# Nanobody swaps against a RelE/ParE family toxin

The nanobody covered a mostly helical surface of its target, a type II toxin-antitoxin system RelE/ParE family toxin. The site held a patch of hydrophobic side chains, bordered by a basic cluster of lysine and arginine and by an acidic stretch.

Target sequence: MSRCTVNFTRAALKELNKPDKPLRRRILAAITLLEENPRPDGVKKLAGDENAWRIRIEDYRVLYEIHDGKLLVVIFRAAHRREVYRGR

Starting nanobody sequence: QVQLQESGGGLVQAGGSLRLSCTTSGFTSSLQVMSWFRQAPGEEREFVGAILIIFDVEYYADSVKGRFTISRDNAKNTFYLQMNSLKTEDTAVYYCAAARKISLGFKDPSLHNYWGQGTQVTVSS

Co-folded model of the target and the binder:
Amino acid sequence: MSRCTVNFTRAALKELNKPDKPLRRRILAAITLLEENPRPDGVKKLAGDENAWRIRIEDYRVLYEIHDGKLLVVIFRAAHRREVYRGR
Amino acid sequence: QVQLQESGGGLVQAGGSLRLSCTTSGFTSSLQVMSWFRQAPGEEREFVGAILIIFDVEYYADSVKGRFTISRDNAKNTFYLQMNSLKTEDTAVYYCAAARKISLGFKDPSLHNYWGQGTQVTVSS
Repeated sequence: MSRCTVNFTRAALKELNKPDKPLRRRILAAITLLEENPRPDGVKKLAGDENAWRIRIEDYRVLYEIHDGKLLVVIFRAAHRREVYRGR
Repeated sequence: QVQLQESGGGLVQAGGSLRLSCTTSGFTSSLQVMSWFRQAPGEEREFVGAILIIFDVEYYADSVKGRFTISRDNAKNTFYLQMNSLKTEDTAVYYCAAARKISLGFKDPSLHNYWGQGTQVTVSS
């Protein structure tokens, strides 16, 4: 399986700097796995968004798009579950 | 253009400690990842650890976790690798490397734009 490139929107970069360092490390480690498998076990496709997906890390949600033809994953949100909207 | 220079290598007894330095110069504000790799004779270059600069988060290879620590001194444009509880299998040439793009594939040497010349670390029993 070909490796995907993972990019971050400015919003996602800003949000990833809010949690403390230990949690941020765990979130980024989970995002790293998307390079090899953009649809891991436990992923959810968000209703209402054709290309939006979500993984969960503790109380955080990472929202991203998959562009299969480009081998590209774009992280557009990384926020606490209480602060993220669910597009279903 | 970015230049990297390692220093601090040498001979140390097993169980000892050593601190390597990687001094950066040039367009250092463009760097997003700084990594340490090592290579023993006849072996492939092995990932040791990395720091994602924008996130200030470190990652380590399992073989060095708990013994090695990456740190930095922004005033000196220098990154450090503190190596404690050294083992004979840590003997290698150590390289610092850097990338201009944030890449979560930092364990892959080919994703780094800049490399130092390497510094020898020899751990005797």

All structures and effects on binding described here were computational predictions, not measurements. Residues are numbered sequentially along each chain, without an antibody numbering scheme.

In the starting binder's CDR2, Phe55 lay against target Leu13, Leu16, Asn17, Arg24 and Leu28. Binder Asp56, Val57, Glu58 and Tyr59 ran along the target's basic Lys21, Arg24 and Arg25. In CDR3, Leu104 rested on target Phe8, Ile31 and Thr32, and the backbones of binder Leu104 and Gly105 hydrogen-bonded to target Glu35. Each round was compared with the reference, the best design up to that point, beginning with this one.

## Round 1: Phe55→Asn, Tyr59→Pro

With Phe55→Asn and Tyr59→Pro applied, predicted binding was greatly reduced, and no reliable pose emerged. Asparagine removed the ring that had covered the target leucines. Proline removed the tyrosine's packing on target Arg25 and Ala29 and its hydrogen bond to the Arg25 backbone. Either swap could have been responsible, and the starting design remained the reference.

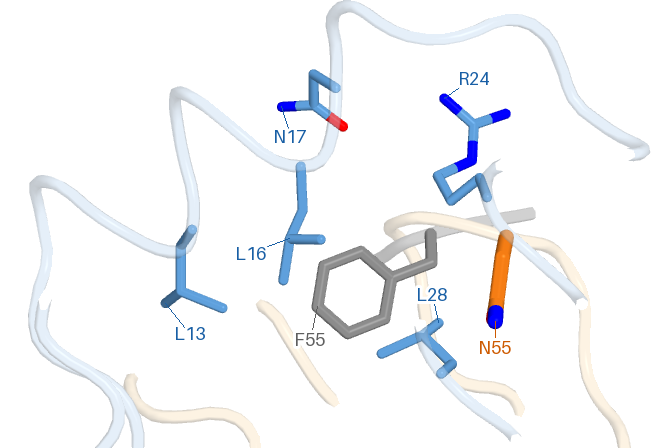
Phe55→Asn, with the old side chain gray, the new one orange, and target Leu13, Leu16, Asn17, Arg24 and Leu28 blue. In every panel, a dashed line is a polar contact in that particular model; some don't hold up in repeat predictions, and the text doesn't count them.

## Round 2: Phe55→Trp, Leu104→Tyr

The Phe55→Trp and Leu104→Tyr swaps seemed to hurt modelled binding badly. Both put larger aromatics where the binder already lay against hydrophobic target side chains. Crowding was plausible, but there was no trustworthy complex in which to check it. Neither swap was kept.

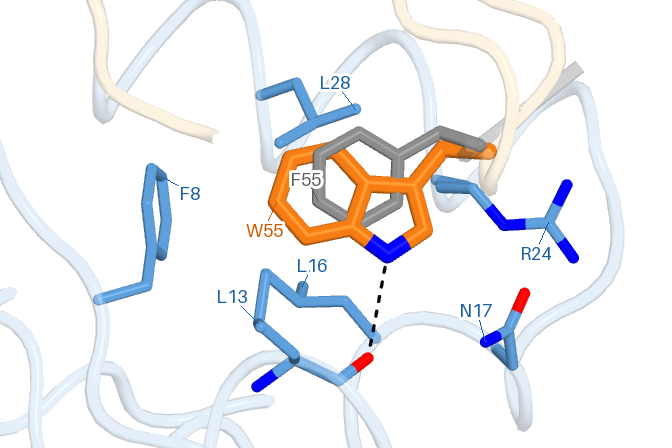
Phe55→Trp among target Phe8, Leu13, Leu16, Asn17, Arg24 and Leu28.

## Round 3: Phe55→Thr

Phe55→Thr yielded a binder predicted to grip the target far less firmly than the reference. This swap alone left the nanobody without a dependable placement, and it was dropped. Small, partly polar threonine probably could not span target Leu13, Leu16 and Leu28 as the phenyl ring had.

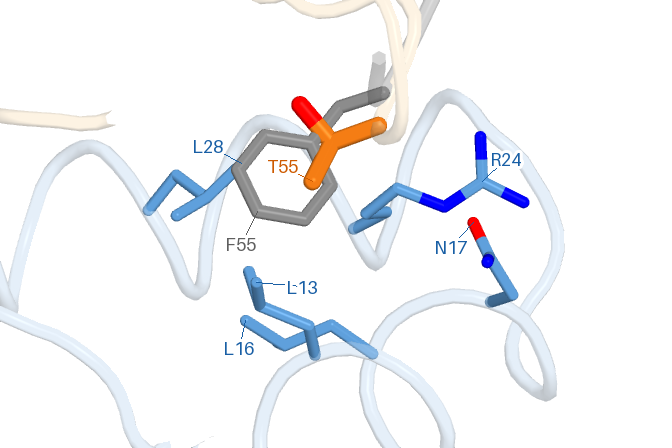
Phe55→Thr beside target Leu13, Leu16, Asn17, Arg24 and Leu28.

## Round 4: Asp56→Tyr, Val57→Gln

With Asp56→Tyr and Val57→Gln in place, binding was expected to weaken. Binder Asp56 had made a salt bridge and a backbone hydrogen bond to target Lys21, which uncharged tyrosine only grazed. Gln57 lay on target Arg25 and Leu28, where valine had met Arg24 and Arg25.

Binder Phe55 also lost its hydrogen bond to target Arg24, and binder Glu58 its salt bridge to Lys21. New CDR3 contacts with target Val6 and Leu13 apparently did not compensate, and the reference stood.

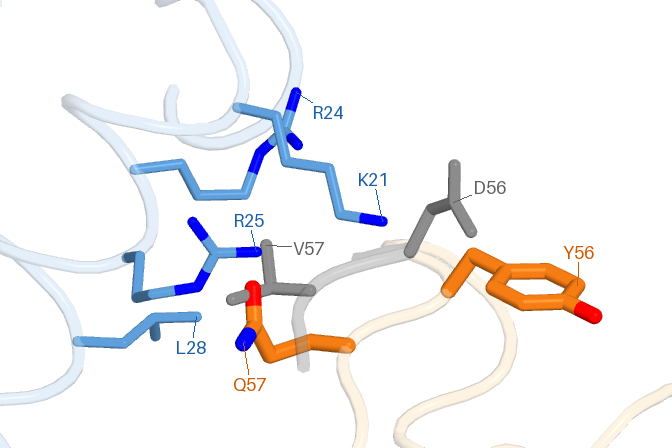
Val57→Gln and Asp56→Tyr with target Lys21, Arg24, Arg25 and Leu28.

## Round 5: Phe55→Lys

The Phe55→Lys swap appeared to damage predicted binding severely, and no credible pose was found. In the old arrangement, lysine would have brought a positive charge onto the target leucines and near target Arg24, likely a poor match for both. It was discarded.

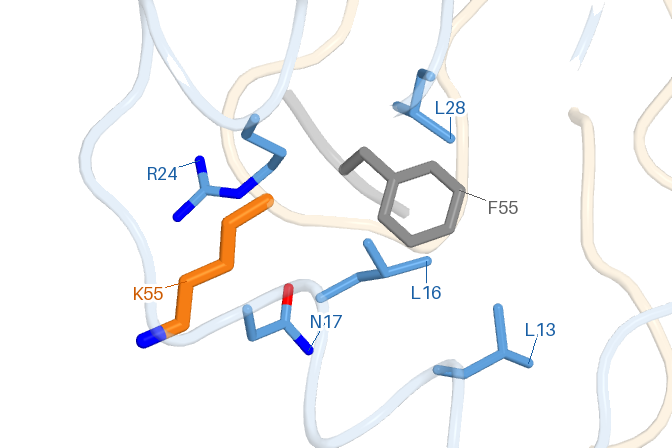
Phe55→Lys near target Leu13, Leu16, Asn17, Arg24 and Leu28.

## Round 6: Val57→Leu, Gly105→His

Val57→Leu and Gly105→His gave a binder computed to hold the target more firmly. The longer Leu57 kept target Arg24 and Arg25 and also reached Lys21, residues whose carbon stems offer nonpolar surface beneath their charged tips. Binder Gly105 had bonded to target Glu35 through its backbone, whereas histidine lay against target Arg3 and Glu35 and hydrogen-bonded to the latter.

The added packing may have outweighed the loss of binder Glu58's salt bridge to target Lys21 and binder Leu104's contact with target Phe8. Neither swap could be credited alone, and both entered the new reference.

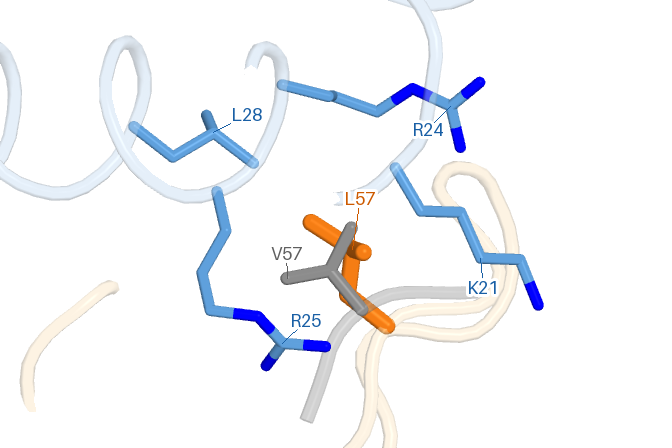
Val57→Leu alongside target Lys21, Arg24, Arg25 and Leu28.

## Round 7: Asp56→Leu, Leu57→Thr, Tyr59→Ser, Ile102→Leu

With Asp56→Leu, Leu57→Thr, Tyr59→Ser and Ile102→Leu applied, modelled binding fell steeply and the pose shifted. Leu56 touched target Lys21 but could form no salt bridge, Thr57 left the basic cluster for target Leu28, and Ser59 lost hold of target Arg25. Binder Phe55 also gave up target Leu13 and its hydrogen bond to Arg24.

Leu102 added a backbone hydrogen bond with target Phe8 and packing on Leu13, and binder Ile54 gained contacts too. These gains seemingly could not offset the disruption in CDR2, so nothing was retained.

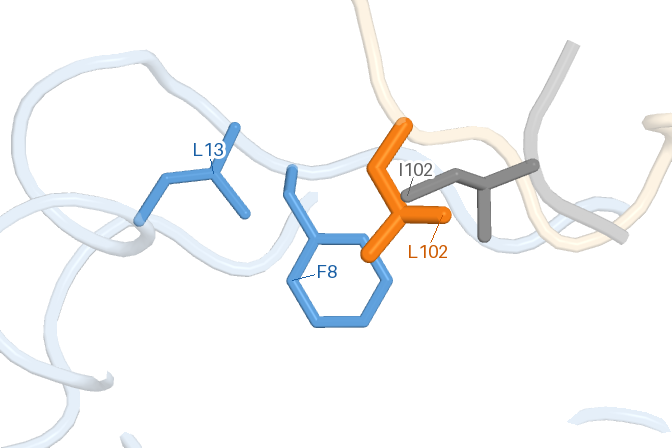
Ile102→Leu with target Phe8 and Leu13.

## Round 8: Ile54→His, Phe55→Gln, Leu57→Trp, Leu104→Val

The Ile54→His, Phe55→Gln, Leu57→Trp and Leu104→Val swaps seemed to hurt predicted binding greatly, leaving the placement uncertain. Polar side chains replaced the hydrophobic pair on target Leu13, bulk increased at the basic cluster, and the side chain on target Ile31 and Thr32 was shortened. Losing binder Phe55 might have sufficed, although it was not isolated here. The reference was unchanged.

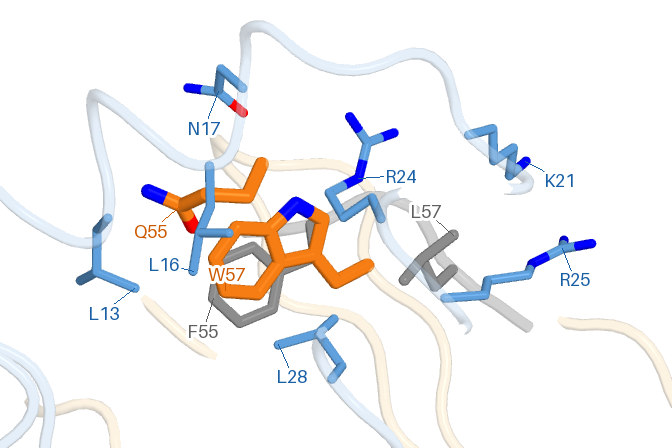
Phe55→Gln and Leu57→Trp among target Leu13, Leu16, Lys21, Arg24, Arg25 and Leu28.

## Round 9: Asp56→Ser, Leu57→Gly

Asp56→Ser and Leu57→Gly produced a binder expected to grip much less firmly, with no reliable bound structure. Serine removed the charge paired with target Lys21, while glycine removed the side chain lying across the basic cluster and may have loosened CDR2. Keeping binder Phe55 was evidently not enough, and the pair was dropped.

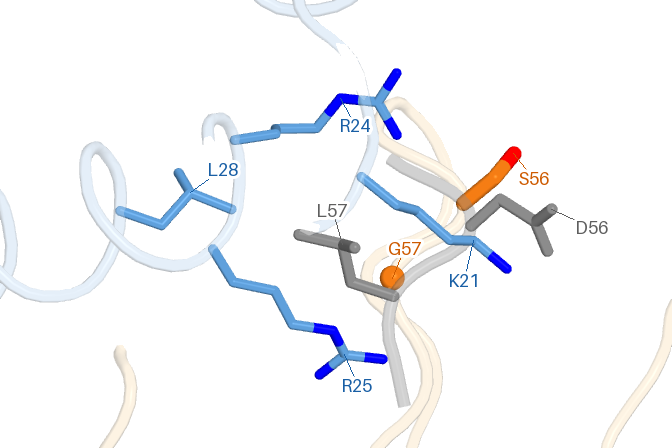
Leu57→Gly and Asp56→Ser beside target Lys21, Arg24, Arg25 and Leu28.

## Round 10: Leu52→Val, Phe55→Tyr, Ile102→Val, His105→Tyr

With Leu52→Val, Phe55→Tyr, Ile102→Val and His105→Tyr introduced, computed binding was sharply reduced. The valines shortened side chains that had brushed target Leu28 and rested on target Phe8, respectively. Tyr55 added a hydroxyl to the ring on the leucine patch, and Tyr105 replaced the histidine bonded to target Glu35. Without a convincing pose the cause stayed open, and the reference remained.

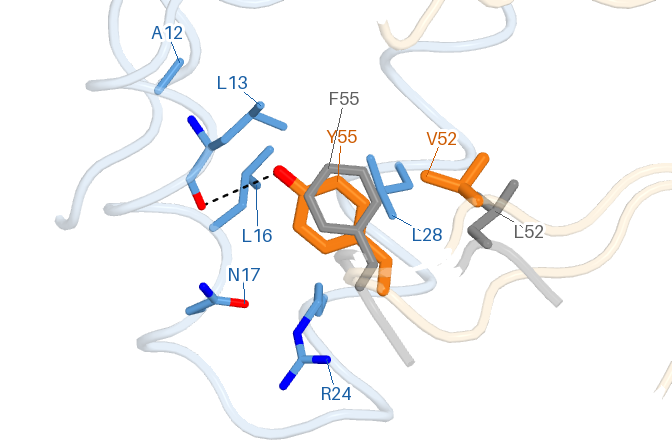
Phe55→Tyr and Leu52→Val with target Ala12, Leu13, Leu16, Asn17, Arg24 and Leu28.

## Round 11: Leu57→Pro, Glu58→Arg

The Leu57→Pro and Glu58→Arg pair appeared very harmful to predicted binding and gave no dependable complex. Proline may have distorted the backbone through which binder Glu58 had bonded to target Arg25, and arginine may have been repelled by the basic cluster. Neither was carried forward.

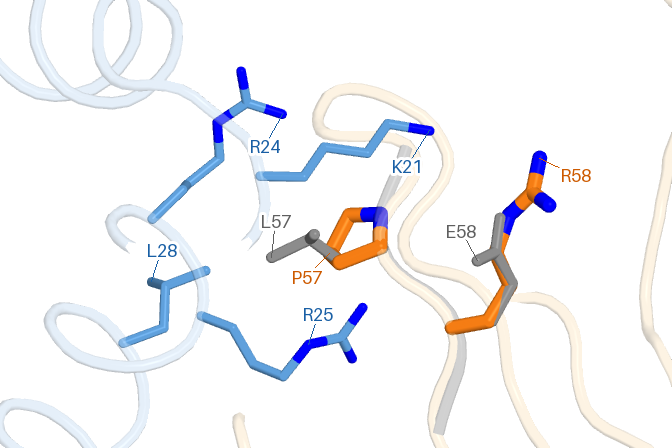
Leu57→Pro and Glu58→Arg, laid onto the earlier design's pose, near target Lys21, Arg24, Arg25 and Leu28.

## Round 12: Ser103→Val

Ser103→Val yielded a binder predicted to grip more firmly, and it became the reference. Neither side chain made steady contact with the target, so the contacts did not explain the gain. Branched valine might have steadied CDR3 between binder Ile102 and Leu104.

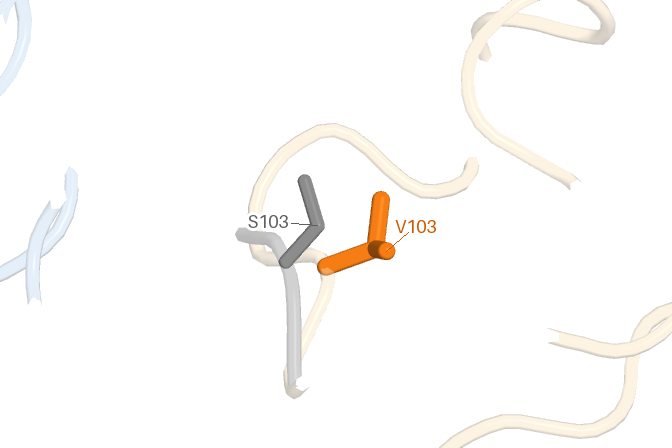
Ser103→Val, with no target residue close enough to be drawn.

## Round 13: Leu57→Asp, Glu58→Asp

With Leu57→Asp and Glu58→Asp applied, modelled binding was reduced. Asp57 formed a salt bridge with target Arg24 but stopped packing on Arg24 and Arg25. Asp58 formed one with target Lys21 and moved its backbone hydrogen bond there from Arg25.

Meanwhile, binder Ile54 lost its hydrogen bond to target Asn17, and binder Phe55 lost target Leu13 and its bond to Arg24. The extra charge pairing apparently cost CDR2 its fit, and the swaps were set aside.

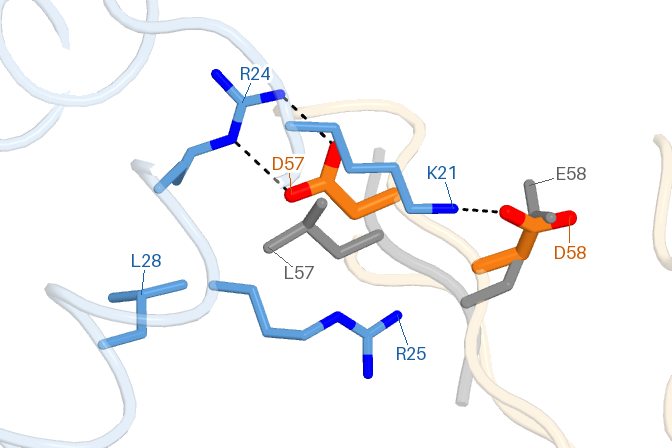
Leu57→Asp and Glu58→Asp with target Lys21, Arg24, Arg25 and Leu28.

## Round 14: Ile53→Val, Ile54→Val, Lys101→Arg, His112→Tyr

The Ile53→Val, Ile54→Val, Lys101→Arg and His112→Tyr swaps seemed to help predicted binding. Val54 preserved the packing on target Leu13 and the backbone hydrogen bond to Asn17. Arg101 just reached target Thr5, while binder positions 53 and 112 still had no steady target contact.

Elsewhere, binder His105 gained a hydrogen bond to target Glu36, although binder Phe55 and Asp56 stopped packing on target Arg24 and Lys21, respectively. The benefit may have been indirect and could not be assigned to one swap. All four joined the reference.

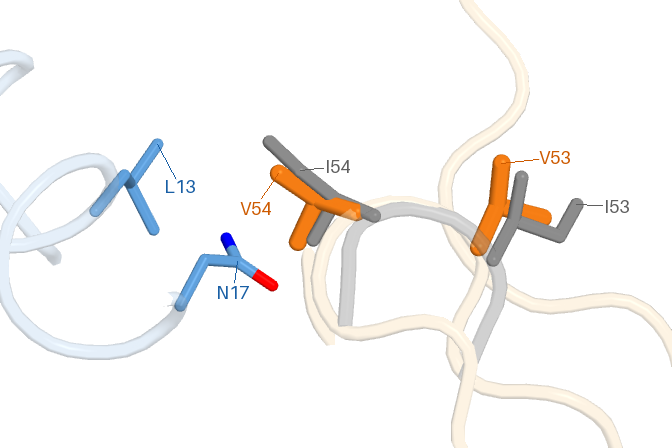
Ile54→Val and Ile53→Val with target Leu13 and Asn17.

## Round 15: Tyr59→Asp

Tyr59→Asp gave a binder computed to hold on less firmly, and it was not kept. Tyrosine had lightly touched target Arg25 and Leu28, while aspartate only grazed Arg25 and formed no salt bridge. Binder Phe55 and Asp56 even regained their packing on target Arg24 and Lys21, so the contacts offered no clear explanation.

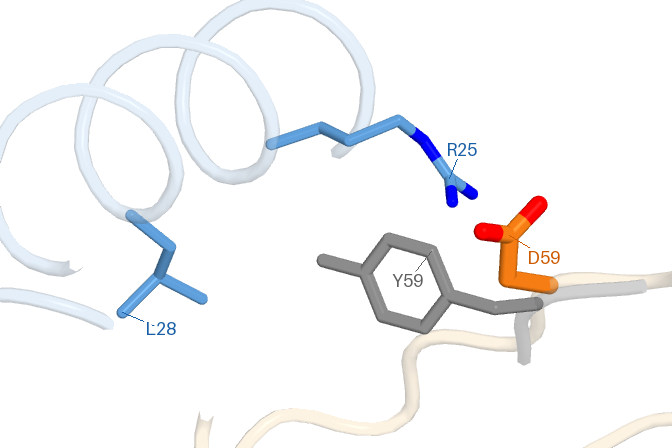
Tyr59→Asp beside target Arg25 and Leu28.

## Round 16: Val54→Leu, Leu57→Trp, Glu58→Asp, His105→Ser

With Val54→Leu, Leu57→Trp, Glu58→Asp and His105→Ser in place, expected binding dropped greatly and no pose could be trusted. Tryptophan may have crowded the basic cluster, and serine was probably too short to reproduce histidine's bonds to target Glu35 and Glu36. Their effects could not be separated from those of the milder swaps near target Leu13 and Arg25. The reference stood.

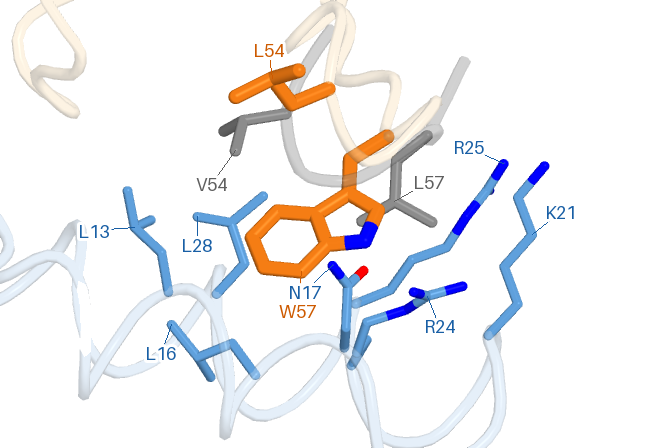
Leu57→Trp and Val54→Leu among target Leu13, Asn17, Lys21, Arg24, Arg25 and Leu28.

## Round 17: Phe55→Ile, Tyr59→Phe

The Phe55→Ile and Tyr59→Phe swaps appeared to hurt modelled binding severely. Ile55 kept target Leu16, Leu28 and the backbone bond to Arg24, but no longer reached Phe8 or Leu13. Phe59 settled on target Leu28, which tyrosine had only brushed.

Binder Glu58 gained salt bridges to target Lys21 and Arg25, and binder Ile102 reached target Leu13, while binder His105 lost target Thr32 and Glu36. This suggested that position 55 needed a ring's reach as well as hydrophobicity, though the swap was not isolated. Both were discarded.

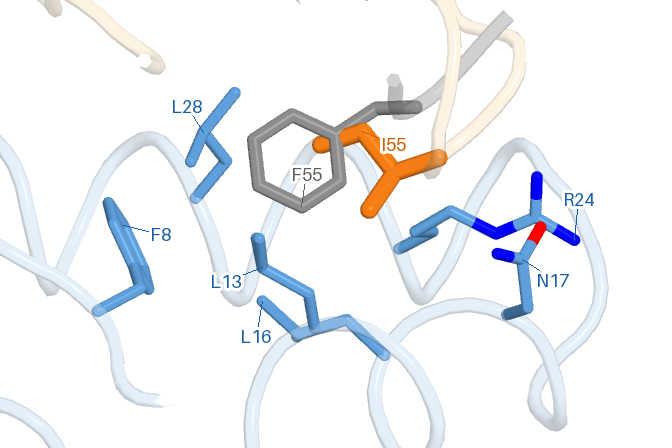
Phe55→Ile with target Phe8, Leu13, Leu16, Asn17, Arg24 and Leu28.

## Round 18: Val54→Phe, Phe55→Glu, Arg101→His, His105→Tyr

Val54→Phe, Phe55→Glu, Arg101→His and His105→Tyr yielded a binder predicted to grip far less firmly, with no credible placement. Glutamate on the hydrophobic patch was a likely liability. Added bulk near target Leu13, or replacement of the side chains meeting target Thr5, Glu35 and Glu36, could also have contributed. None was adopted.

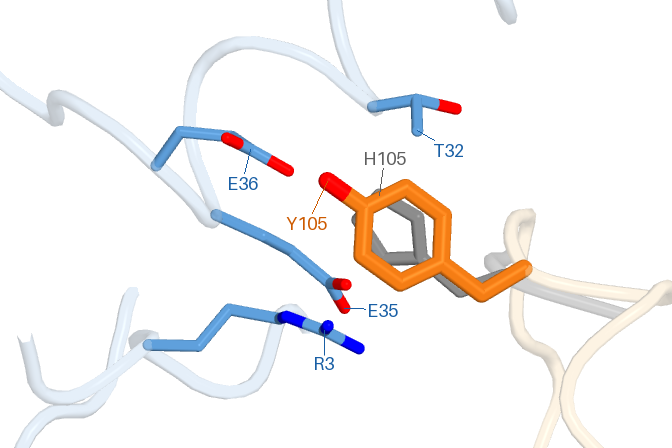
His105→Tyr, laid onto the earlier design's pose, near target Arg3, Thr32, Glu35 and Glu36.

## The final design and what the target favored

The best design came from round 14. It had a confidently modelled interface and was predicted to bind far better than the start. It carried Ile53→Val, Ile54→Val, Val57→Leu, Lys101→Arg, Ser103→Val, Gly105→His and His112→Tyr.

Final nanobody sequence: QVQLQESGGGLVQAGGSLRLSCTTSGFTSSLQVMSWFRQAPGEEREFVGAILVVFDLEYYADSVKGRFTISRDNAKNTFYLQMNSLKTEDTAVYYCAAARRIVLHFKDPSLYNYWGQGTQVTVSS

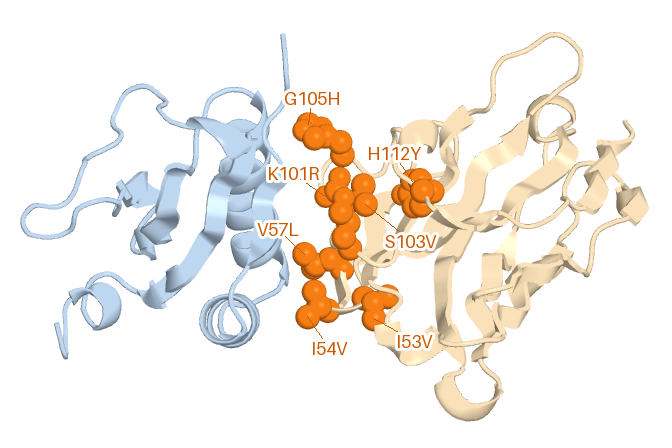
The whole final complex, with the target pale blue, the binder pale orange and the side chains that differ from the start as orange spheres.

In CDR2, the predictions favored phenylalanine at position 55, spanning target Phe8, Leu13, Leu16 and Leu28. Around it, they favored a branched aliphatic residue at 54 on target Leu13, aspartate at 56 paired with target Lys21, leucine at 57 across the basic cluster, and glutamate at 58 with its backbone bonded to target Arg25. Tyrosine was preferred to aspartate at 59.

In CDR3, the favored design placed Ile102 on target Phe8 and Leu104 on target Val6, Ile31, Thr32 and Glu35, with valine between them. Binder His105 supplied both packing and hydrogen bonds at the target's acidic edge. Only binder positions 55, 59 and 103 were changed singly, so the other preferences were less certain.

The predictions argued most consistently against replacing binder Phe55, since every variant lacking it fared far worse. They also disfavored combinations that removed binder Asp56 or put glycine, proline, tryptophan or a polar residue at 57. Extra salt bridges to the basic cluster did not rescue designs that gave up packing on the hydrophobic patch.